The target is a nicotinamide-nucleotide amidohydrolase family protein from Pseudomonadota, possibly a single domain of it: MQPADDARLHELTGQLAETLLGRALQLVTAESCTGGWLAKLCTDRPGSSRWFAHGVVTYSNAAKQRLLGVSETALDQDGAVSQSVVEAMASGAKADDPGVVTVAISGVAGPEGGTAEKPVGLVWCAWALPGGRIMSAAEQFAGDRDAVRRQALVLALTGLLSRLGEAPHTG

The starting binder is an antibody Fv: VH: EVQLQQSGAELVKPGASVKISCKASGYTFTNYTMNWVKQSRGKSLEWIGYINLFFDIINYNQRFKGKATLTVDKSSSTAYIQLNSLTSEDSAVYYCARNKYPDRPGMDYWGQGTSVTVSS VL: DIVMTQTTSSLSASLGDRVTISCRASQDILKNLNWYQQKPDGTVKLLLYYADDLQSGVPSRFSGSGSGTDYSLTISNLEPEDIATYYCQQMSILGSTFGGGTKLEIK

Computed backbone of the complex, before any changes:
């Protein structure tokens, strides 16, 4: 996929807004590598306060711990760009609120910061769904910092939309 | 109905190449990931790689880099695997299998398998 | 490489029995564990994903459990159609590996 342009990002965000409003759900975002861009996409829409509750930007490990309750152990053992940390970010952002769903994003946008195990372009997303289920996904995206961040936003938005369509069972 | 229909069995000579097709139907082909899996006779399943059609990402098992090439034809909803420089170790059944949604829920639909026999 | 180990390669049980098939990962796989059934004719079906989520259309007598490195598949009230080989699989961005399989036979 080519990196999504702004029109595509706004289109996906609009679809999410409609879905959340229809289900009487609120969104909380937890962003690292996207720097608040997802929250901006949400708040660019008039009336977003009806479905978007708040966002946090946890750009440091200390912020992930303090604001979202991510354990020091998970950060030390698995690093910030990992399944365990991004799932903890999503869980912490939900804070057991049944009316809240969350999206967490952590990744290596580049051009620096990559390793052999966590190369530039690696992005993890996690979602906390109605009923408390946590799910996650990752990919290694190509392109520069802007392209990686745009693809991370697409993964975050489409991943939540799809999982709300497959949202918990009897709940 | 989701269906993955693979091409028929192949009997080939060492050193040749073979290309196996997997035609998908019953879902939006470009919204999913297609995997390929090898099973030698009496052995376990071995993952070859995938194409994530939504993001156009190809990921190979390191053991199959150079052996296998994964491609797709989006207009015909068909995935392909090409196996090069065939040897007796490549004799196996090859499956295509779709991820339900991203890489987490596993491979929810599988093709019927394509037997490749490399004659000595 | 994450090694997936199914220590029991073959298992015999009677109809109606409860059977448990074990799978161990060489490292914590964070419940990124799927279970598959392969029938003798080669047909493969997903049974469970994310360790304990039941795939649509799979009978409720199948269940999964586990976390970290240790996982299991349980079949309650064994039926004749459950004759198959069962594979666990970890799937991550680093790649995927399958266990060696556990062949279930009914006596």
């Amino acid at each position: 996929m080519q990196p999504a342009d702004d029109a595509r990002l706004h289109e996906l965000t609009g679809q999410l807004a409609e879905t959340l409003l229809g289900r009487a759900l609120q969104l909380v975002t937890a962003e690292s590598c996207t720097g608040g861009w997802l929250a901006k996409l949400c708040t660019d829409r008039p009336g977003s306060s009806r479905w978007f509750a708040h966002g946090v930007v946890t750009y440091s490990n200390a912020a992930k711990q303090r604001l979202l309750g991510v354990s020091e152990t998970a950060l030390d053992q698995d690093g910030a760009v990992s399944q365990s940390v991004v799932e903890a970010m999503a869980s912490g952002a939900k804070a057991d609120d049944p009316g809240v769903v969350t999206v967490a994003i952590s990744g290596v946008a580049g051009p620096e910061g990559g390793t052999a195990e966590k190369p530039v372009g690696l992005v993890w997303c996690a979602w906390a769904l109605p009923g408390g289920r946590i799910m996650s996904a990752a990919e290694q995206f190509a392109g520069d910092r802007d392209a990686v961040r745009r693809q991370a936003l697409v993964l975050a938005l489409t991943g939540l939309l799809s999982r709300l369509g497959e949202a918990p069972h009897t709940g | 109905e989701v269906q993955l229909q693979q091409s028929g069995a192949e009997l080939v000579k060492p050193g040749a190449s073979v290309k196996i097709s997997c035609k998908a139907s019953g879902y939006t082909f470009t919204n999913y990931t297609m995997n390929w899996v090898k099973q030698s006779r009496g052995k376990s399943l071995e993952w070859i790689g995938y194409i994530n059609l939504f993001f156009d990402i190809i990921n190979y098992n390191q053991r199959f880099k150079g052996k296998a090439t994964l491609t797709v034809d989006k207009s015909s909803s068909t995935a392909y695997i090409q196996l090069n420089s065939l040897t007796s170790e490549d004799s196996a059944v090859y499956y295509c299998a779709r991820n339900k949604y991203p890489d987490r829920p596993g491979m929810d639909y599988w093709g019927q398998g394509t037997s490749v026999t490399v004659s000595s | 490489d994450i090694v997936m180990t199914q220590t029991t390669s073959s298992l015999s049980a009677s109809l109606g029995d409860r059977v448990t098939i074990s799978c161990r990962a060489s490292q914590d796989i964070l419940k990124n564990l799927n279970w598959y059934q392969q029938k003798p004719d080669g047909t493969v079906k997903l049974l469970l994903y994310y360790a304990d989520d039941l795939q649509s259309g799979v009978p409720s007598r199948f269940s999964g459990s586990g976390s970290g490195t240790d996982y299991s598949l349980t079949i309650s009230n064994l039926e004749p159609e459950d004759i198959a080989t069962y594979y666990c699989q970890q799937m991550s961005i680093l790649g995927s590996t399958f266990g060696g399989g556990t062949k279930l036979e009914i006596k």

Numbering is sequential along each chain. Binder residues are marked heavy or light, and all others belong to the target. Structures and binding effects alike are inferred by computation, not observed.

In the starting complex, heavy Tyr50 and heavy Asn52 of CDR-H2 hydrogen-bond to Glu139. Heavy Phe54, heavy Phe55 and heavy Ile57 cover a patch comprising Glu139, Phe141, Val154, Leu155 and Thr158, while heavy Tyr101 of CDR-H3 lies against Ser162 and Arg163. Light Leu30 and light Asn32 engage Gln83, light Asp53 forms a salt bridge with Arg133, and light Ile93 rests on Leu122 and Ala138. Each step edits the incumbent, the best design so far, and is compared with it.

Step 1, heavy Tyr50His/light Tyr50Arg, leaves predicted affinity about the same. The histidine gives up the hydrogen bond to Glu139. In CDR-L2, the arginine gains one to the Ile134 backbone but sits near the like charge of Arg133. Gains and losses may cancel, and neither edit is kept.

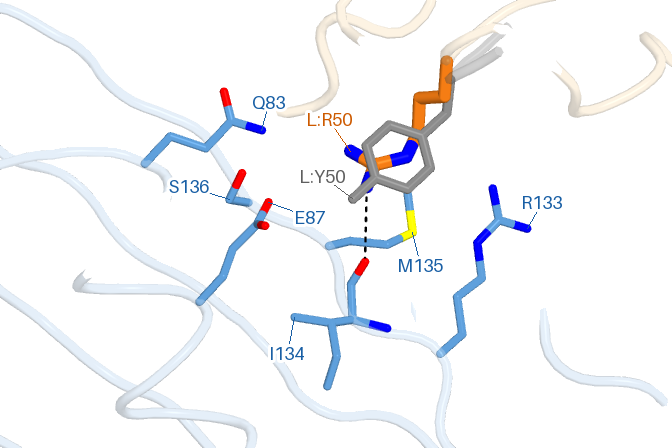
Light Tyr50Arg is shown near Arg133 and Ile134, with the old side chain gray, the new one orange and target residues blue. Only one of the repeated predictions is pictured each time, with dashes for its possible hydrogen bonds; the text follows the consensus of the predictions, so the two can differ.

Step 2, heavy Pro102Gly/light Leu30Ile, ranks about level with the incumbent and is not kept. The glycine removes only glancing contacts with Ala137 and Arg163. In CDR-L1, the isoleucine lies against Gln83 and Ser84 but loses the hydrogen bond from its backbone to Gln83.

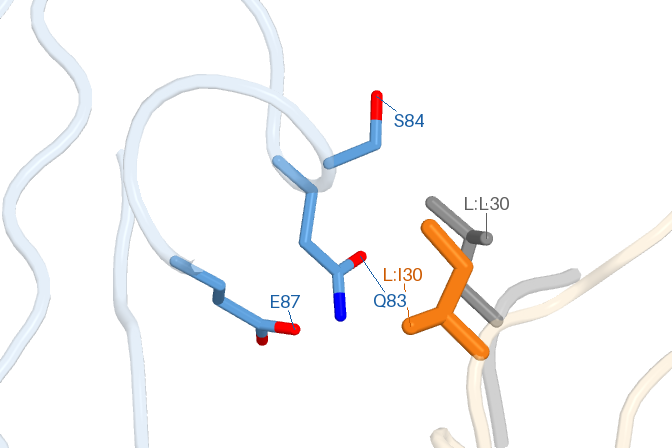
Light Leu30Ile is shown with Gln83 and Ser84.

Step 3, heavy Ile57Met/heavy Tyr101Asn, is predicted to bind far worse and is discarded. The original side chains rest on Glu139 and Phe141, and on Ser162 and Arg163, respectively. The variant cannot be placed reliably on the target, and neither edit can be singled out.

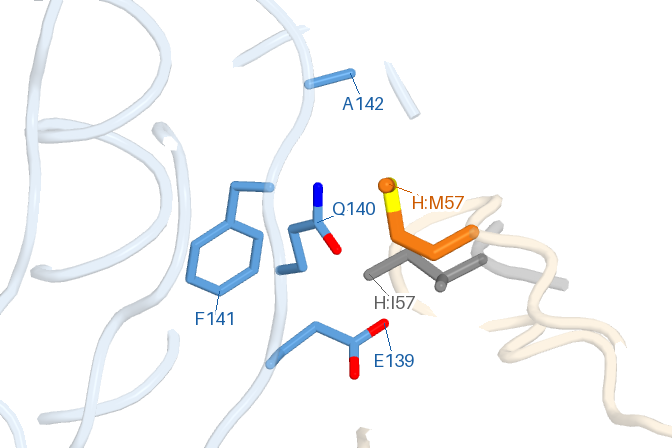
Heavy Ile57Met is shown with Glu139 and Phe141.

Step 4, light Leu30Gln, makes little predicted difference and is not kept. Glutamine preserves both the packing against Gln83 and the backbone hydrogen bond to it, suggesting that this position does not need a hydrophobic side chain.

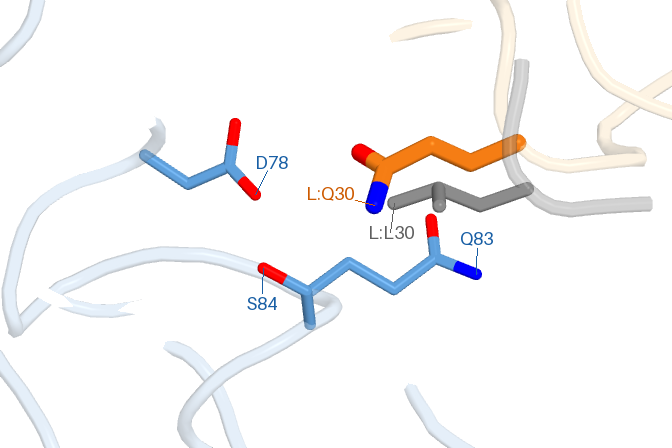
Light Leu30Gln is shown with Asp78, Gln83 and Ser84.

Step 5, heavy Ile57Glu/heavy Tyr101Pro, ranks far worse and is discarded. Again, no dependable binding geometry emerges. Glutamate could be repelled by Glu139, where isoleucine had packed, and proline removes an aromatic ring while constraining CDR-H3. Either could be responsible.

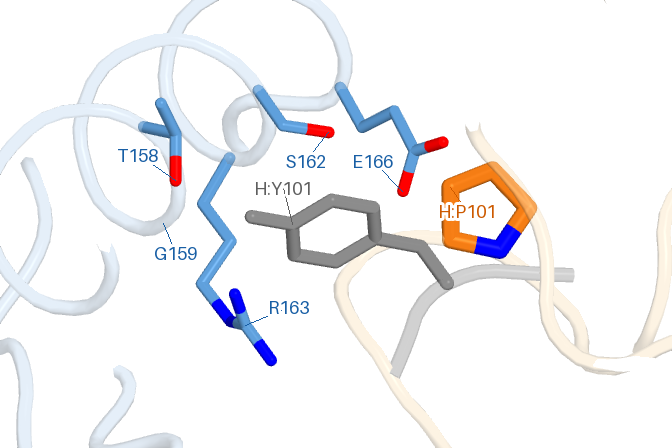
Heavy Tyr101Pro, laid onto the earlier design's pose, is shown with Ser162 and Arg163.

Step 6, light Leu30Lys, is predicted to bind better and becomes the incumbent. Leucine's contacts with Gln83 give way to a salt bridge with Asp78. Since isoleucine and glutamine brought no gain here, the likely advantage is a positive charge on a side chain long enough to reach the acid.

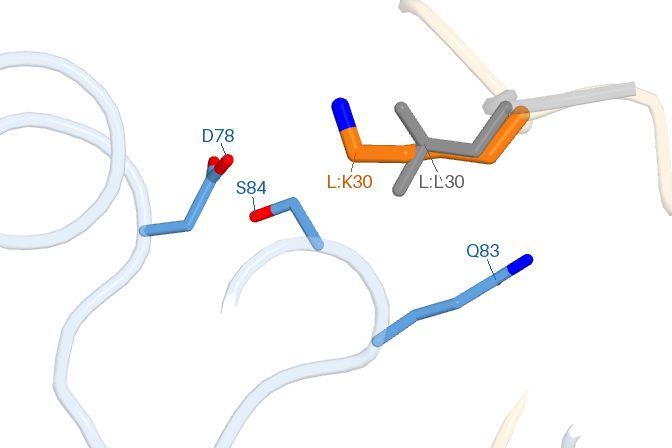
Light Leu30Lys is shown with Asp78 and Gln83.

Step 7, heavy Arg104His, ranks about the same, so the incumbent stands. This CDR-H3 position loses its hydrogen bond to the Ala138 backbone, and heavy Phe54 leaves Thr158. Light Lys30 gains contact with Gln83, which may compensate.

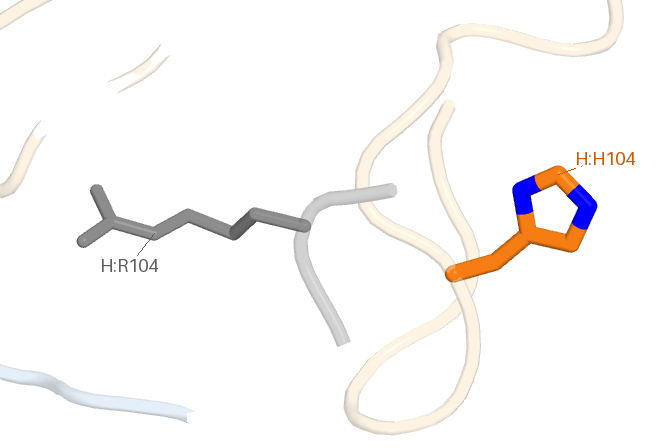
Heavy Arg104His is shown with the old binder laid onto the new pose.

In step 8, heavy Ile57Val/heavy Pro102Leu, predicted affinity is higher, and both edits are carried forward. The smaller valine keeps Glu139 but releases Phe141. Leucine lies against Gly159 and Arg163, whereas the incumbent's proline meets Leu155 and Gly159. Heavy Tyr50 also settles against Glu139, while heavy Tyr101 leaves Leu155. Leucine may fit the helix surface around the small Gly159 more closely, but the contributions cannot be separated.

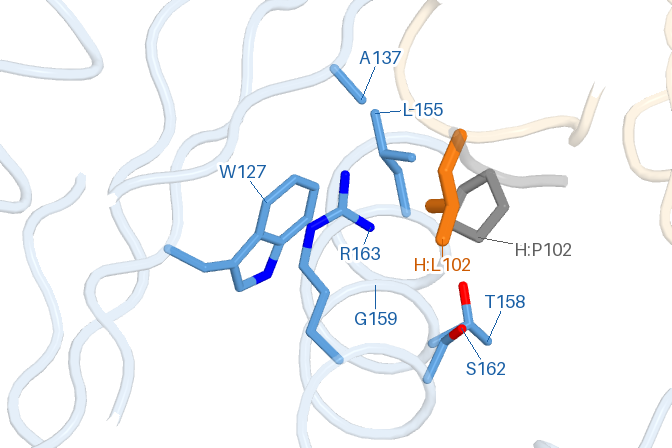
Heavy Pro102Leu is shown with Leu155, Gly159 and Arg163.

Step 9, heavy Phe55Gln, is expected to hurt greatly and is dropped. Glutamine still reaches Phe141 and Val154 and adds a hydrogen bond to the Gln151 backbone, but it loses Leu155. A polar bond appears to be a poor substitute for an aromatic ring on this hydrophobic patch.

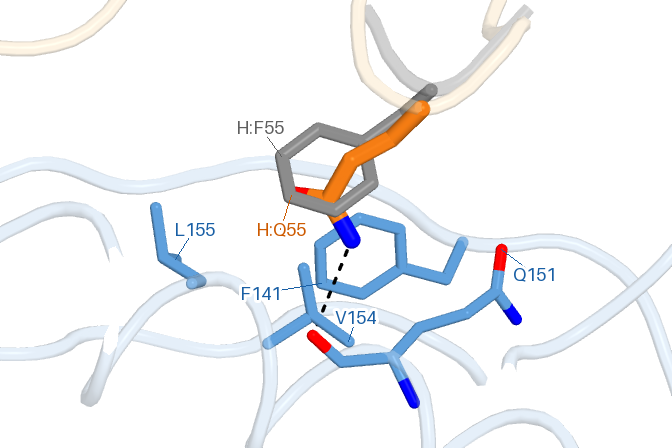
Heavy Phe55Gln is shown with Phe141, Gln151, Val154 and Leu155.

Step 10, heavy Asn31Pro, ranks worse and is dropped. This CDR-H1 asparagine only grazes Thr170, and proline makes no lasting contact, so local contacts explain little. The salt bridge from light Asp53 to Arg133 also disappears, perhaps an indirect effect of constraining the loop.

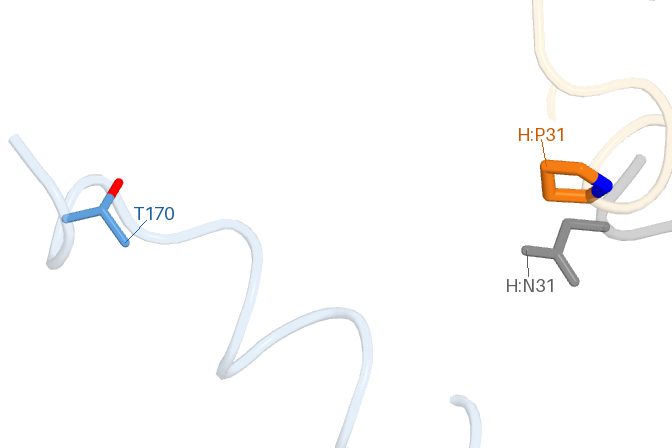
Heavy Asn31Pro is shown with Thr170.

Step 11, heavy Phe54Ser, lowers predicted affinity and is not kept. The ring spans Val154, Thr158 and Thr170, whereas serine holds none of them. Lost nonpolar packing is the probable cost.

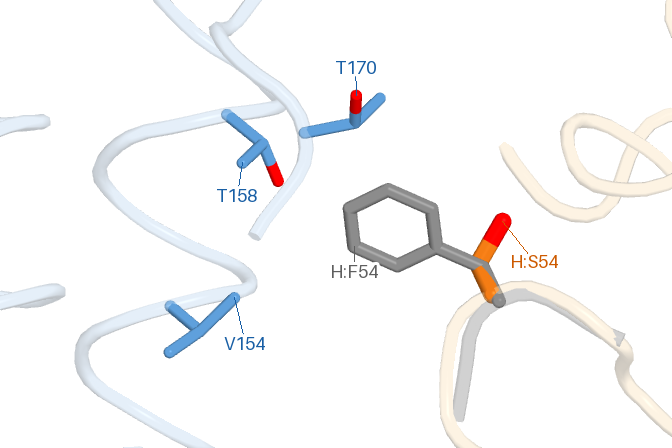
Heavy Phe54Ser is shown with Val154, Thr158 and Thr170.

Step 12, heavy Tyr101Ile, is predicted to bind worse and is discarded. In the incumbent, the tyrosine hydrogen-bonds to Thr158. Isoleucine makes no persistent contact, presumably because it lacks both the reach and the hydroxyl.

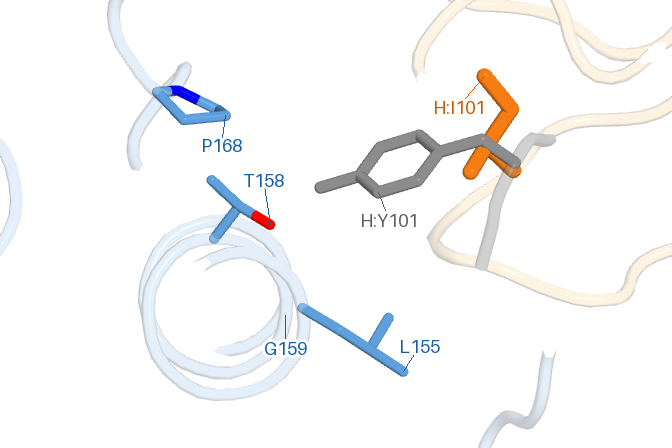
Heavy Tyr101Ile is shown with Leu155 and Thr158.

Step 13, heavy Asn52Ser, ranks far worse and is dropped. The hydrogen bond to Glu139 dwindles to a marginal contact. Serine can donate a hydrogen bond too, but it seems too short to do so here.

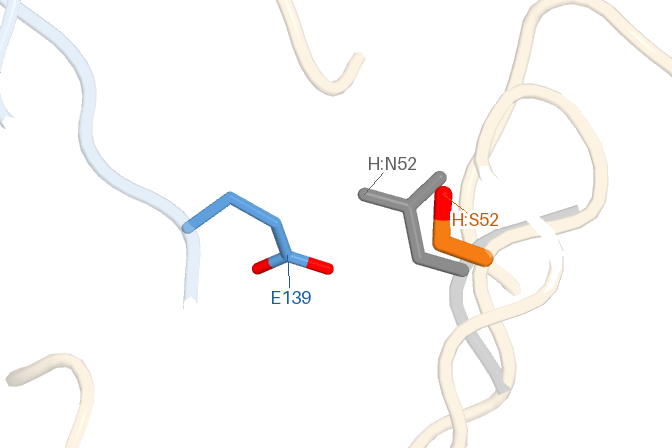
Heavy Asn52Ser is shown with Glu139.

In step 14, heavy Tyr50Asp, predicted affinity is far lower, and the incumbent stands. Tyrosine both bonds to and lies against Glu139, while the variant has no reliable placement. Histidine lost the same bond in step 1 without a net penalty, albeit alongside another edit, so repulsion from Glu139 may matter more than the missing bond.

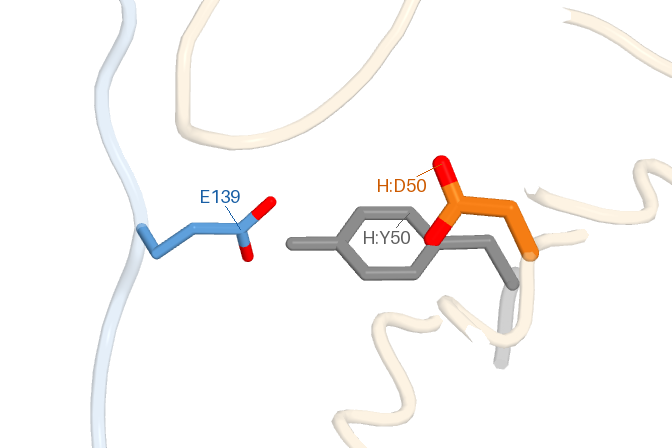
Heavy Tyr50Asp is shown with Glu139.

Step 15, light Asp53Tyr/light Ile93Asn, is predicted to bind far worse and is discarded. Tyrosine replaces the Arg133 salt bridge with packing against Arg133 and Met135. In CDR-L3, asparagine keeps Leu122 and meets Trp124 but loses Ala138 and Glu139. The cost could come from the lost charge pair, a polar amide among nonpolar neighbors, or both.

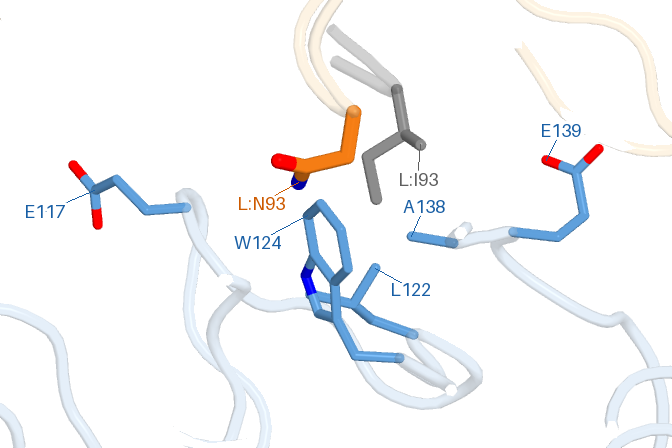
Light Ile93Asn is shown with Leu122, Trp124, Ala138 and Glu139.

Step 16, heavy Arg104His again, is now expected to help and becomes the incumbent. Arginine here only brushes Ala138, and histidine has no stable target contact. Elsewhere, heavy Tyr101 gains a hydrogen bond to the Ala138 backbone and packing against Leu155, and light Tyr50 meets Met135, although heavy Asp103 loses a salt bridge with Arg163. The benefit therefore looks indirect. Unlike in step 7, the design carries heavy Val57 and heavy Leu102, and the arginine has no hydrogen bond to the target to forfeit, which may explain the difference.

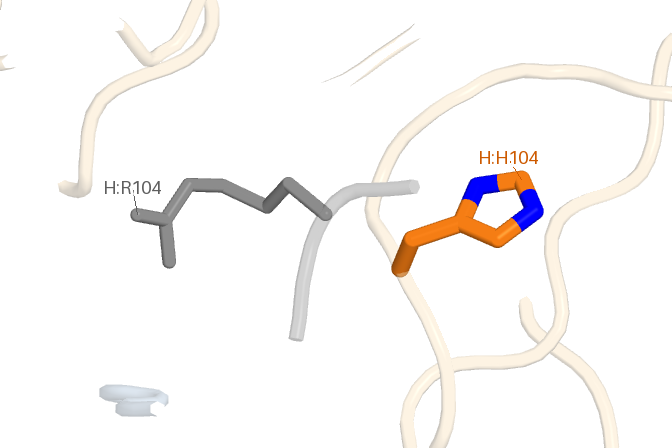
Heavy Arg104His is shown with the old binder superimposed on the new pose.

Step 17, heavy Phe54Val/heavy Phe55Leu, ranks far worse and is dropped. Valine keeps Thr158 and bonds through its backbone to Arg8, while leucine keeps Phe141, Val154 and Leu155 and adds Glu139. However, the binder shifts, breaking the bond from heavy Tyr101 to Ala138 and separating light Tyr50 from Met135. Smaller aliphatic side chains may touch the same residues without filling the space as the rings do.

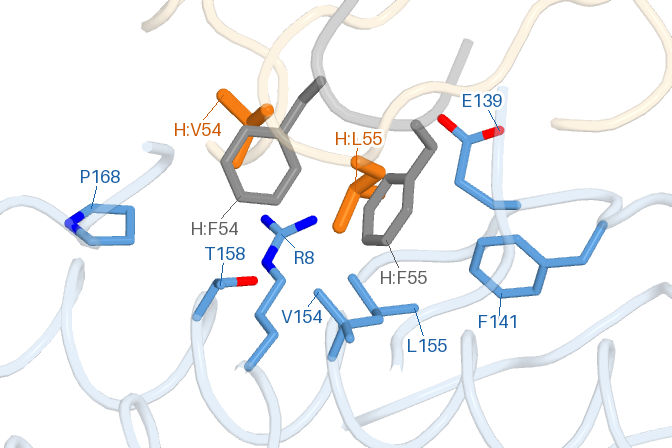
Heavy Phe54Val/heavy Phe55Leu is shown with Arg8, Phe141, Val154, Leu155 and Thr158.

The best design carries light Lys30 with heavy Val57, heavy Leu102 and heavy His104. Its interface is modelled with confidence, and it is predicted to bind far better than the start: VH: EVQLQQSGAELVKPGASVKISCKASGYTFTNYTMNWVKQSRGKSLEWIGYINLFFDVINYNQRFKGKATLTVDKSSSTAYIQLNSLTSEDSAVYYCARNKYLDHPGMDYWGQGTSVTVSS VL: DIVMTQTTSSLSASLGDRVTISCRASQDIKKNLNWYQQKPDGTVKLLLYYADDLQSGVPSRFSGSGSGTDYSLTISNLEPEDIATYYCQQMSILGSTFGGGTKLEIK

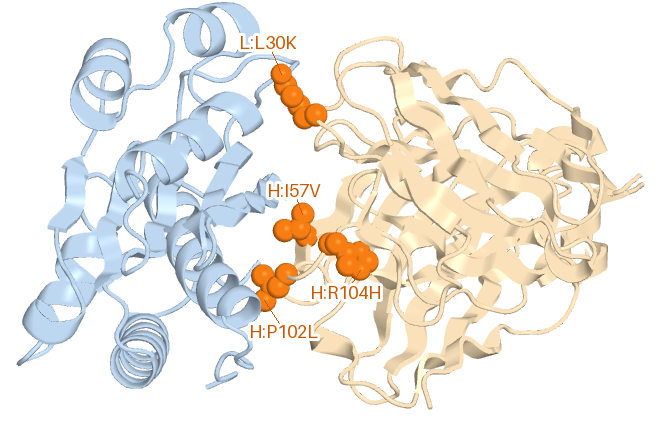
The whole final complex is shown with the target pale blue, the binder pale orange and side chains that differ from the start as orange spheres.

The predictions favor an interface built around CDR-H2. Aromatic rings at heavy 54 and 55 cover the patch from Phe141 to Thr158, while heavy Asn52 and heavy Tyr50 donate hydrogen bonds to Glu139. In CDR-H3, they favor tyrosine at heavy 101, leucine at heavy 102 together with valine at heavy 57 in CDR-H2, and, in that background, histidine at heavy 104. On the light chain, they favor lysine at 30 opposite Asp78 and, on joint evidence only, retaining light Asp53 opposite Arg133 and light Ile93 against Leu122. They disfavor acidic residues near Glu139, a shorter donor at heavy 52, smaller or polar replacements for the paired phenylalanines, and proline at heavy 31.